A tryptophan on a helix near the start of the chain is the most distinctive residue of this site, which lies on a Roadblock/LAMTOR2 domain-containing protein from Comamonadaceae. The binder is a 91-residue helical miniprotein.

The target, possibly one domain of a longer protein: MTSTPVVAPFKPVWKSRFAALKAAIDDLPQAFEALQACALVEVTTGMVLHSTGALMADGALAEAASNYWRIYQRHGSFFETLGPLRYCVLMHQQMRMTIVPCTADMVLVLLSQDGVALNWQAVLAQAAQIGLLARQL

The starting binder: LEEIQVQMYILLQDLREKGASKLDQAKSLAAFRREYIRQNPGLAKLAREMGFIDTLERIERALGGVDEETIYRLVRAFLRVYAKAEAEAAA

The two are predicted to dock like this:
């Protein structure tokens, strides 16, 4: 995928690549029992490219959650000595929301039950794989 | 909604690889939005009935060169209108 026109009328290759991306996202709740919903969000625009799980079906929650990552990016110079943010966790009364980077401009928003352990190394690895699929569109 | 969002993402990815400024990225998304509505009359009709398109066009003309954050906010508002229109058409 070496070029894309500014106004892109048709590009059949993206449909098969997007199907692979959707499958990778759809597999997350099956791979991690604690996850009930997840969504891939383009942070600059708030576009939800794909979501799974009833709690994120309309995309509004995931779009709203991406603002936390945008705020971090806006203030990033204050945190340079700490190194890059690995992920952020927002503990709500009913659920745990986690925001994980996939690319510089794409994040996963994850909803899980509080108190159920997640293998964060495995989650971060899956987010990186999803980032690779997104870059290949 | 899915198709338009993927196409917008592909446009953004291409512009970023070419080093386009954030303002040029935002302007390109606004141009894509405008052309997409023009090519899809049912969406244009629904957006006009909701009063959204005329308001955005008036703001764009009046401001003449708004900053990139304002343009991104307009793009996000468009996506919300588009998503609502699709949901109503499916019902």
């Amino acid at each position: 995928m070496t070029s894309t026109p500014v106004v892109a009328p048709f590009k059949p290759v993206w449909k098969s690549r997007f199907a692979a991306l959707k499958a990778a996202i759809d597999d997350l709740p099956q791979a991690f029992e604690a996850l009930q919903a997840c969504a891939l969000v383009e942070v600059t625009t708030g576009m939800v490219l794909h979501s799974t799980g009833a709690l994120m079906a309309d995309g509004a929650l995931a779009e709203a959650a991406s603002n936390y990552w945008r705020i971090y990016q806006r203030h990033g110079s204050f945190f340079e000595t700490l190194g890059p943010l690995r992920y952020c966790v927002l503990m709500h009364q009913q659920m745990r929301m986690t925001i994980v980077p996939c690319t510089a401009d794409m994040v996963l928003v994850l909803l899980s039950q509080d108190g159920v352990a997640l293998n964060w190394q495995a989650v971060l690895a899956q987010a990186a794989q999803i980032g690779l699929l997104a870059r290949q569109l | 909604l899915e198709e338009i969002q993927v196409q917008m993402y592909i446009l953004l990815q291409d512009l970023r690889e070419k080093g386009a400024s954030k303002l040029d990225q935002a302007k390109s998304l606004a141009a894509f939005r405008r052309e997409y509505i023009r090519q899809n009359p049912g969406l244009a009709k629904l957006a006009r009935e909701m009063g959204f398109i005329d308001t955005l066009e008036r703001i764009e003309r009046a401001l003449g060169g708004v900053d990139e954050e304002t343009i991104y906010r307009l793009v996000r508002a468009f996506l919300r209108v588009y998503a609502k229109a699709e949901a109503e058409a499916a019902a």

All the structures here are predicted, and every verdict on binding is computed from them, not measured.

The tryptophan is the target's W14. Along with F18, it meets the binder's first helix at E2, E3, V6 and I10. That helix also crosses the target's M47, L49, M106 and L137, and its R16 reaches the acidic E42 and D105. The binder's fifth helix lies against the target's T44–T45 loop and the nearby E63 and R70. Each candidate makes one or more swaps in the incumbent, the best binder so far, and is compared with it.

The first candidate, Y9→I/R16→H, is predicted to bind more weakly. The binder's Y9 lies among the target's L49, M106, A134 and L137 and hydrogen-bonds to the A134 backbone, while R16 forms salt bridges with E42 and D105. Shorter side chains may fall short of these partners, but the candidate has no reliable pose to show which swap matters.

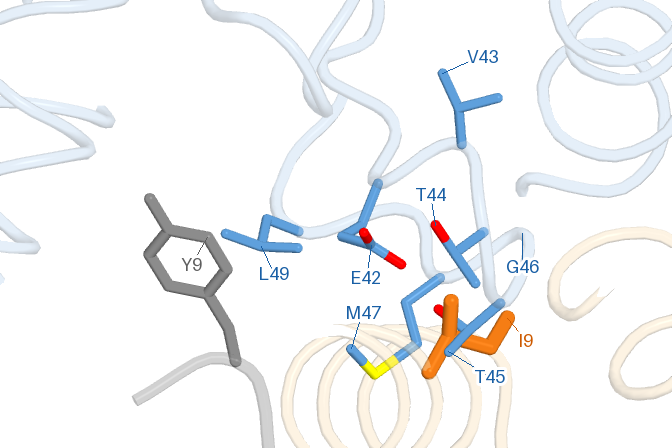
Y9→I laid onto the earlier pose near the target's E42, M47 and L49, with the old side chain gray, the new one orange and target residues blue. Throughout, dashed lines are the polar contacts of just the one model drawn; the discussion ignores those that don't recur across predictions.

I10→D is predicted to diminish binding. The isoleucine rests against the target's W14 and L137. No dependable placement emerges for the aspartate version, but a charge between those greasy side chains would probably give up water and get little in return.

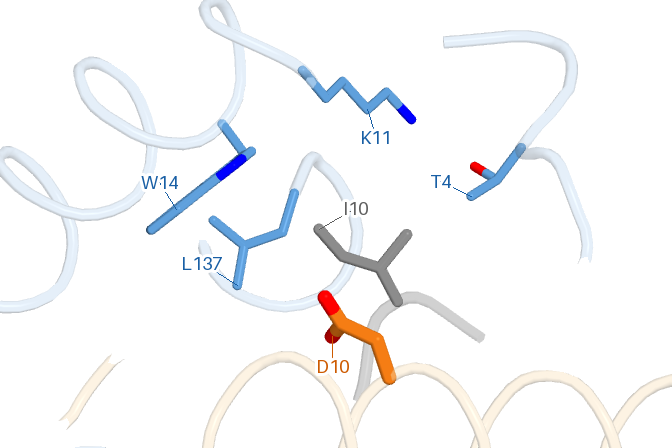
I10→D laid onto the earlier pose, beside the target's W14 and L137.

With E2→M/R16→I, the binder is predicted to bind more weakly. Both swaps trade charge for hydrocarbon, ruling out the salt bridges from E2 to the target's K22 and from R16 to its acids. The pose is too uncertain to divide the blame.

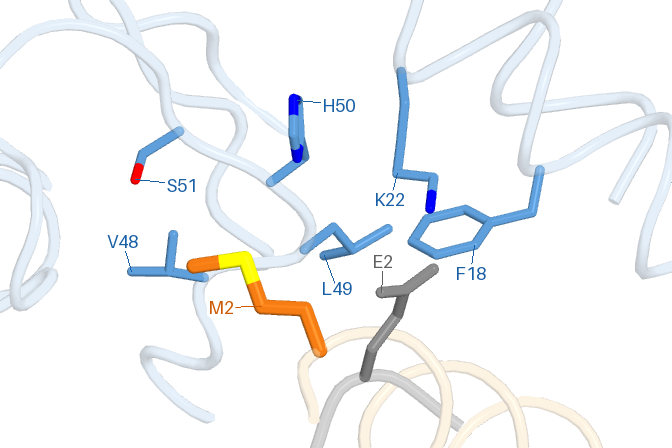
E2→M with the target's F18, K22 and H50.

Q7→L/R16→E is also predicted to diminish binding, again without a trustworthy pose. The binder's Q7 has no consistent partner, whereas glutamate at 16 would face the target's E42 and D105. Repulsion is plausible, but this pair of swaps cannot establish it.

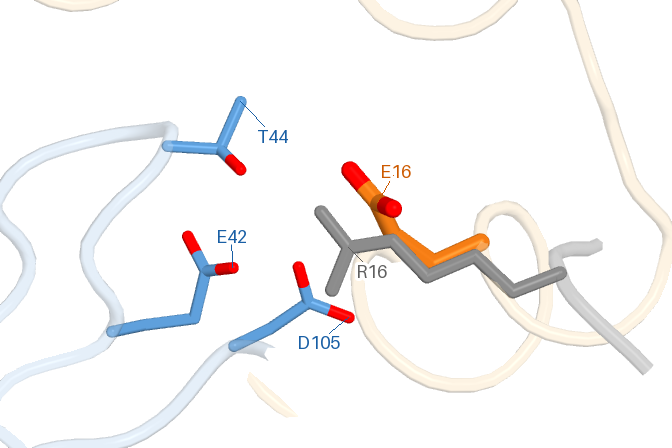
R16→E laid onto the earlier pose, near the target's E42, T44 and D105.

Next, I10→V/L29→E is predicted to bind more weakly. Valine offers the target's W14 and L137 one carbon less, and glutamate puts a charge where the binder's L29 only grazes T45. With the complex unresolved, either could be responsible. The starting design is still the incumbent.

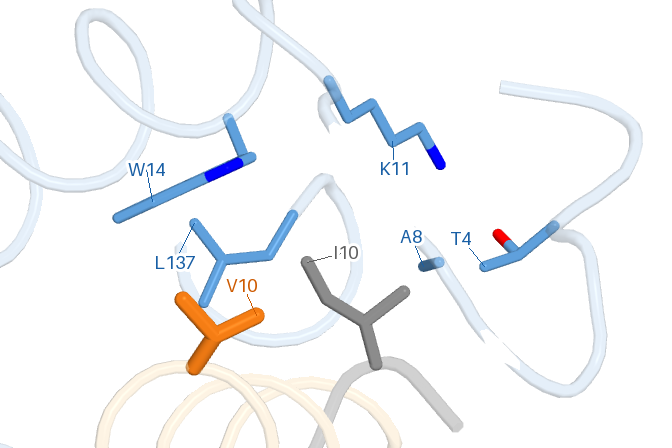
I10→V laid onto the earlier pose, next to the target's W14 and L137.

R76→Q, in the fifth helix, is predicted to boost binding greatly. The arginine hydrogen-bonds to the backbone of the target's T44, but holds its positive charge close to the target's R70. Glutamine bonds to the T45 backbone instead and carries no charge, which probably relieves the repulsion.

The neighbors shift too. The binder's Y72 now hydrogen-bonds to the target's E63 and leans on R70, and V75 meets T45, while Y72 moves off T44 and L79 off M47. This becomes the incumbent.

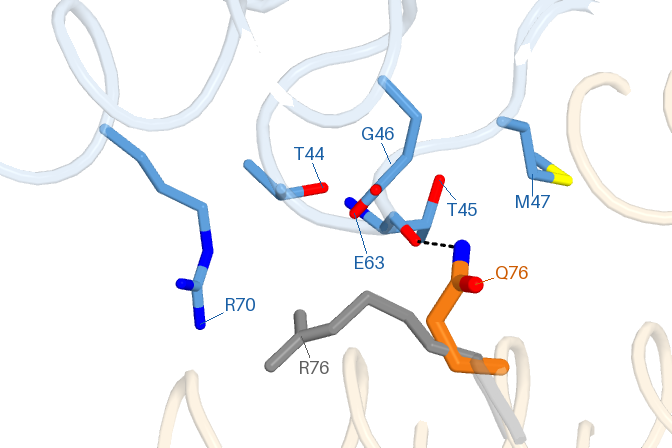
R76→Q among the target's T44, T45, E63 and R70.

Q5→R is predicted to bind more weakly. Like glutamine, arginine lies along the target's M47 and hydrogen-bonds to the V48 backbone, so the local contacts don't explain the result. The one clue is nearby, where the binder's E2 loses a hydrogen bond to the target's H50.

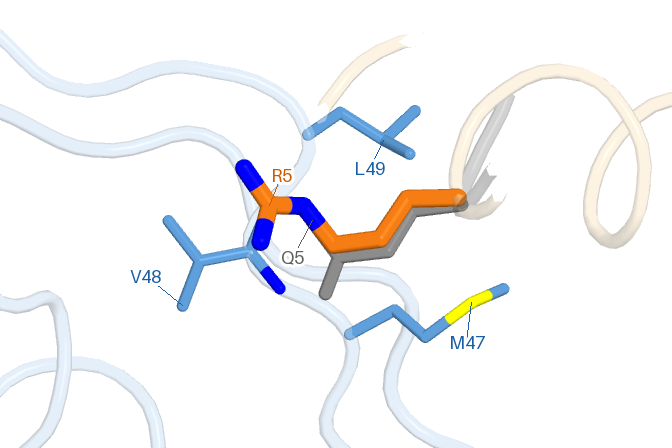
Q5→R beside the target's M47, V48 and L49.

The pair F32→Y/L63→K is predicted to boost binding. Neither original residue holds a steady contact. The new Y32 just brushes the target's V6 and F10, and K63 finds no partner. Meanwhile the binder's E2 settles against the target's H50 and lets go of K22. These small shifts give no clear cause, but both swaps are carried forward.

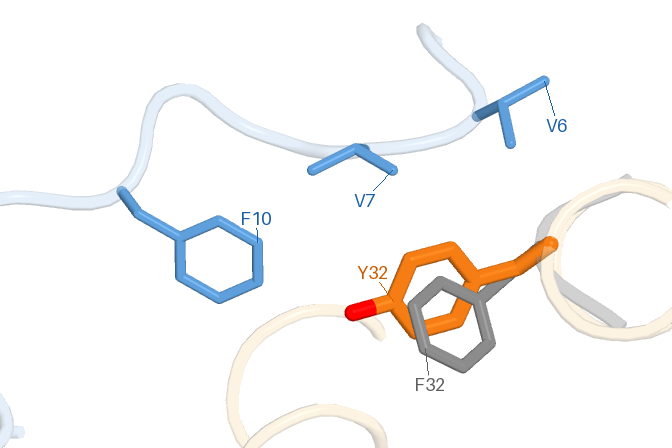
F32→Y near the target's V6, V7 and F10.

E2→D/R16→Y is predicted to bind far more weakly. The incumbent's E2 touches the target's F18, L49 and H50 and hydrogen-bonds to the histidine. The shorter aspartate keeps F18 and pairs with K22, but misses L49 and H50. Tyrosine at 16 gives up the salt bridge to E42 and the hydrogen bond to T44, and only skims D105. Both losses may contribute.

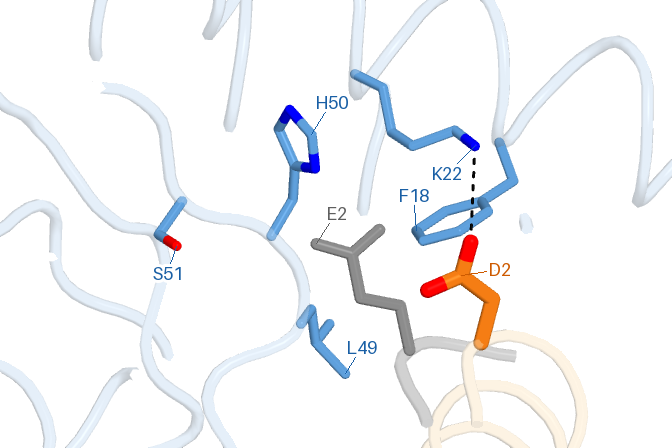
E2→D with the target's F18, K22, L49 and H50.

On its own, E2→I is predicted to diminish binding sharply. Isoleucine still covers the target's F18 and L49, but loses H50 and cannot pair with K22. Farther off, the binder's Y72 slips from the target's G46, though Q5 and Q76 gain contacts. Position 2 seems to need a polar tip as well as a stem that packs.

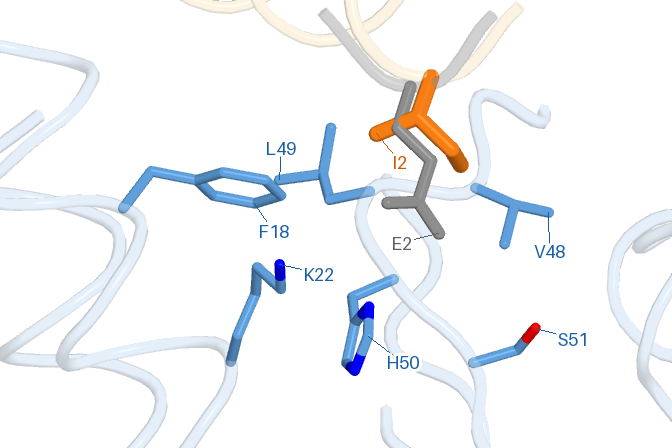
E2→I with the target's F18, L49 and H50.

The candidate Q13→R/L15→P is predicted to bind more weakly. Where glutamine makes only glancing contact, arginine hydrogen-bonds to the backbone of the target's A134, R135 and L137. Position 15 has no steady partner, but proline lacks the backbone NH that a helix relies on. It may distort the first helix, which would fit the binder's I10 losing the target's W14.

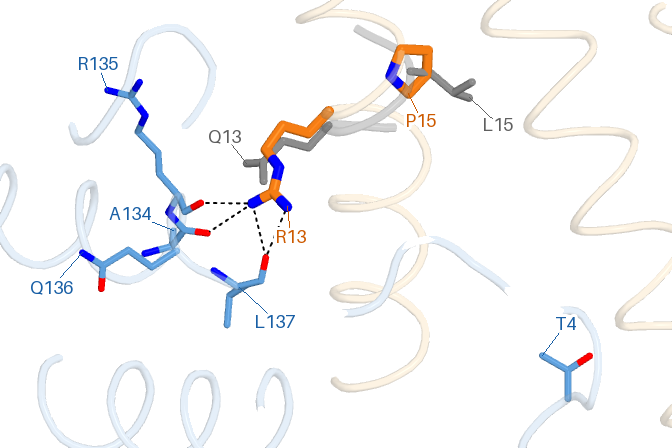
Q13→R and L15→P, with the target's A134, R135 and L137.

Q5→R/Y72→T is predicted to diminish binding greatly. Arginine at 5 again keeps the glutamine's contacts. The binder's Y72 spans the target's T45, G46 and R70 and hydrogen-bonds to E63, while the small threonine reaches only T45 and the T44 backbone. The salt bridge from the binder's E69 to R70 goes too. Losing the ring probably adds to the cost already seen for Q5→R.

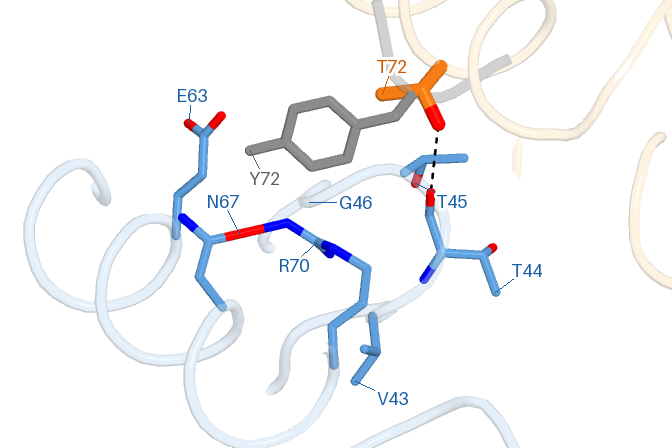
Y72→T among the target's T44, T45, E63 and R70.

E3→D/Q76→N, which shortens each side chain by a carbon, is predicted to bind much more weakly. Position 3 still touches the target's W14. Asparagine at 76 keeps the hydrogen bond to the T45 backbone but exchanges the one to G46 for E63. The binder's Y72 also loses G46, and Y9 its bond to A134. Despite new contacts elsewhere, reach may matter here, as may the poorer helix-forming tendency of both replacements.

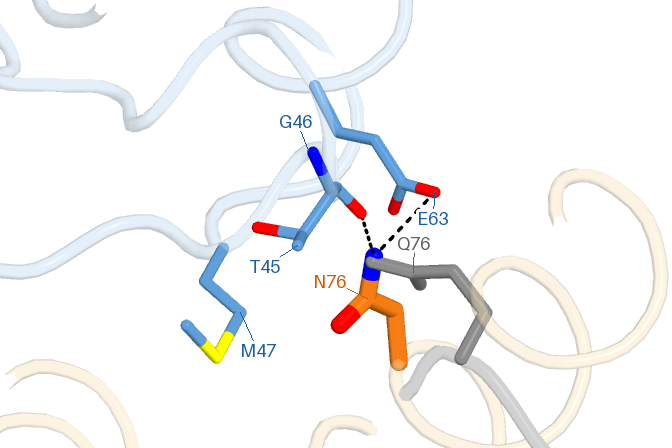
Q76→N beside the target's T45, G46 and E63.

Y36→Q/L74→F is predicted to bind more tightly. Neither position touches the target consistently, before or after. The additions come along the first helix, where the binder's Q5 meets the target's V48, L11 meets P9 and Q13 meets R135. A subtle change in how the binder's helices sit together could be the reason. Both swaps join the incumbent.

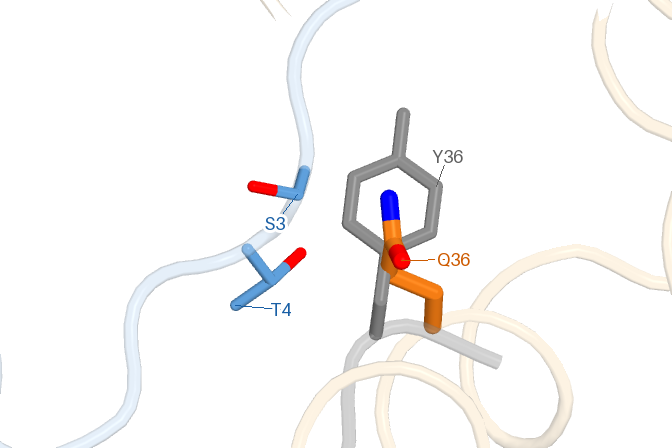
Y36→Q near the target's S3 and T4.

Together, Q5→R/Y32→F/N40→F/Y72→R are predicted to diminish binding by a wide margin. In the incumbent, Y32 now lies against the target's P5, V6 and A8 and hydrogen-bonds to the V7 backbone; phenylalanine, lacking the hydroxyl, touches F10 instead. Arginine at 72 gains a salt bridge to the target's E63 but brings positive charge near R70, much as R76 did. Position 40 stays out of contact, and R5 again coincides with E2 losing H50. No single swap can be assigned the loss.

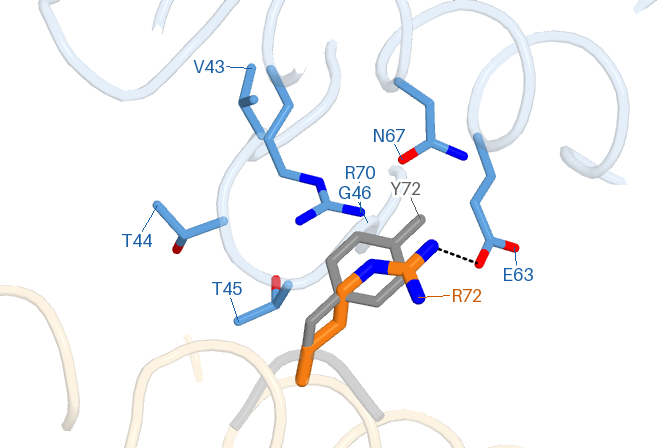
Y72→R with the target's T45, E63 and R70.

The combination Y9→L/Q13→R/R33→M/I37→L is predicted to bind more tightly. Leucine at 9 keeps only the target's M106 from the tyrosine's broad footprint, so the ring is dispensable in this setting. Arginine at 13 hydrogen-bonds to the backbone of the target's R135 and L137, this time with no proline nearby. Positions 33 and 37 have no steady partners, and the binder's E2 returns from H50 to K22. The swaps share the credit, and all are carried forward.

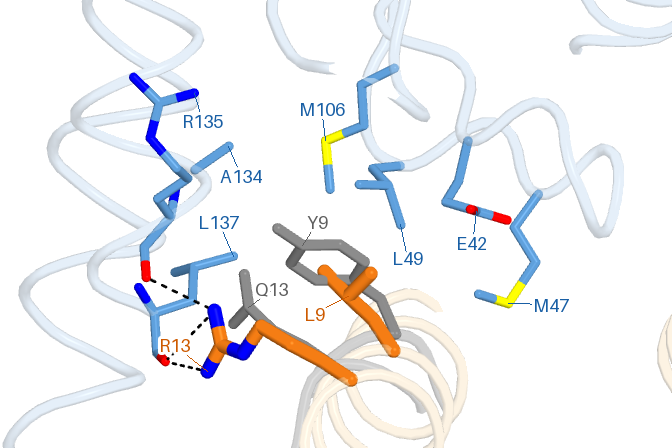
Y9→L and Q13→R, with the target's M106, R135 and L137.

With E3→V/M8→S, the binder is predicted to bind more weakly. Valine still touches the target's W14 but cannot keep the glutamate's salt bridge to K15. Serine still touches M47, with much less nonpolar surface than methionine. Either change could account for the result.

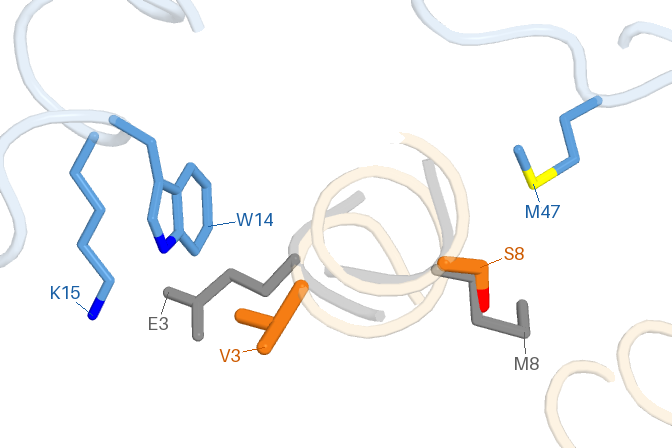
E3→V and M8→S, with the target's W14, K15 and M47.

Q5→S/R16→E is predicted to leave binding about the same. Serine stays against the target's M47 but drops the hydrogen bond to V48, and glutamate at 16 lets go of E42 and T44. The binder's E2 and E3 lose their salt bridges, while E2 gains the target's L49 and H50 and Q7 gains W14. That packing may compensate. Whatever the reason, R16 is less essential here than the earlier candidates might suggest. The incumbent stays.

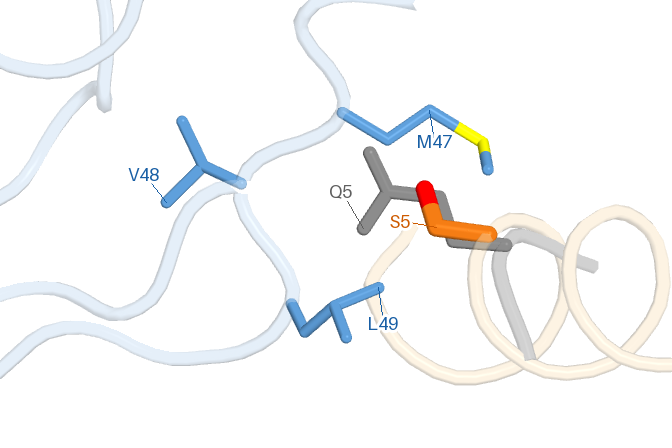
Q5→S beside the target's M47, V48 and L49.

The best design overall carries Y9→L/Q13→R/F32→Y/R33→M/Y36→Q/I37→L/L63→K/L74→F/R76→Q. It has a confidently modelled interface and is predicted to bind far more tightly than the starting design.

Its sequence: LEEIQVQMLILLRDLREKGASKLDQAKSLAAYMREQLRQNPGLAKLAREMGFIDTLERIERAKGGVDEETIYRFVQAFLRVYAKAEAEAAA

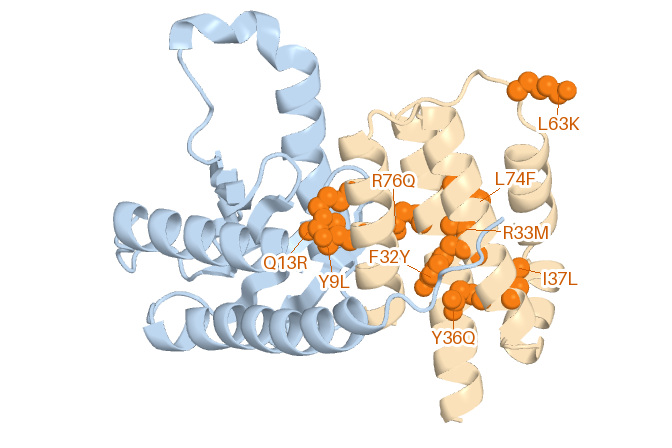
The final complex, with the target pale blue, the binder pale orange and side chains that differ from the start as orange spheres.

What does this target want from a binder? Along the first helix, the predictions favor nonpolar side chains over the target's W14, F18, M47, M106 and L137, supplied by the binder's V6, M8, L9 and I10. They favor glutamate at 2, where it can reach the target's H50 or K22, and, less certainly, at 3, next to K15. Arginine at 13 suits the exposed backbone at the target's chain end, though it was never tested alone. The binder's Q5 and R16 make polar contacts, but can be replaced together with little predicted change.

On the fifth helix, the predictions favor neutral side chains that can hydrogen-bond: glutamine at 76 for the backbone of the target's T45 and G46, and tyrosine at 72 to lie against R70 and reach E63 and N67. The binder's E69 complements R70, while V75 and L79 cover M47.

The clearest things to avoid, by these predictions, are positive charge near the target's R70, aspartate at binder position 10, arginine at 5 and isoleucine at 2. Proline in the first helix and shorter side chains at 72 and 76 also look unfavorable, although each was seen only alongside another swap.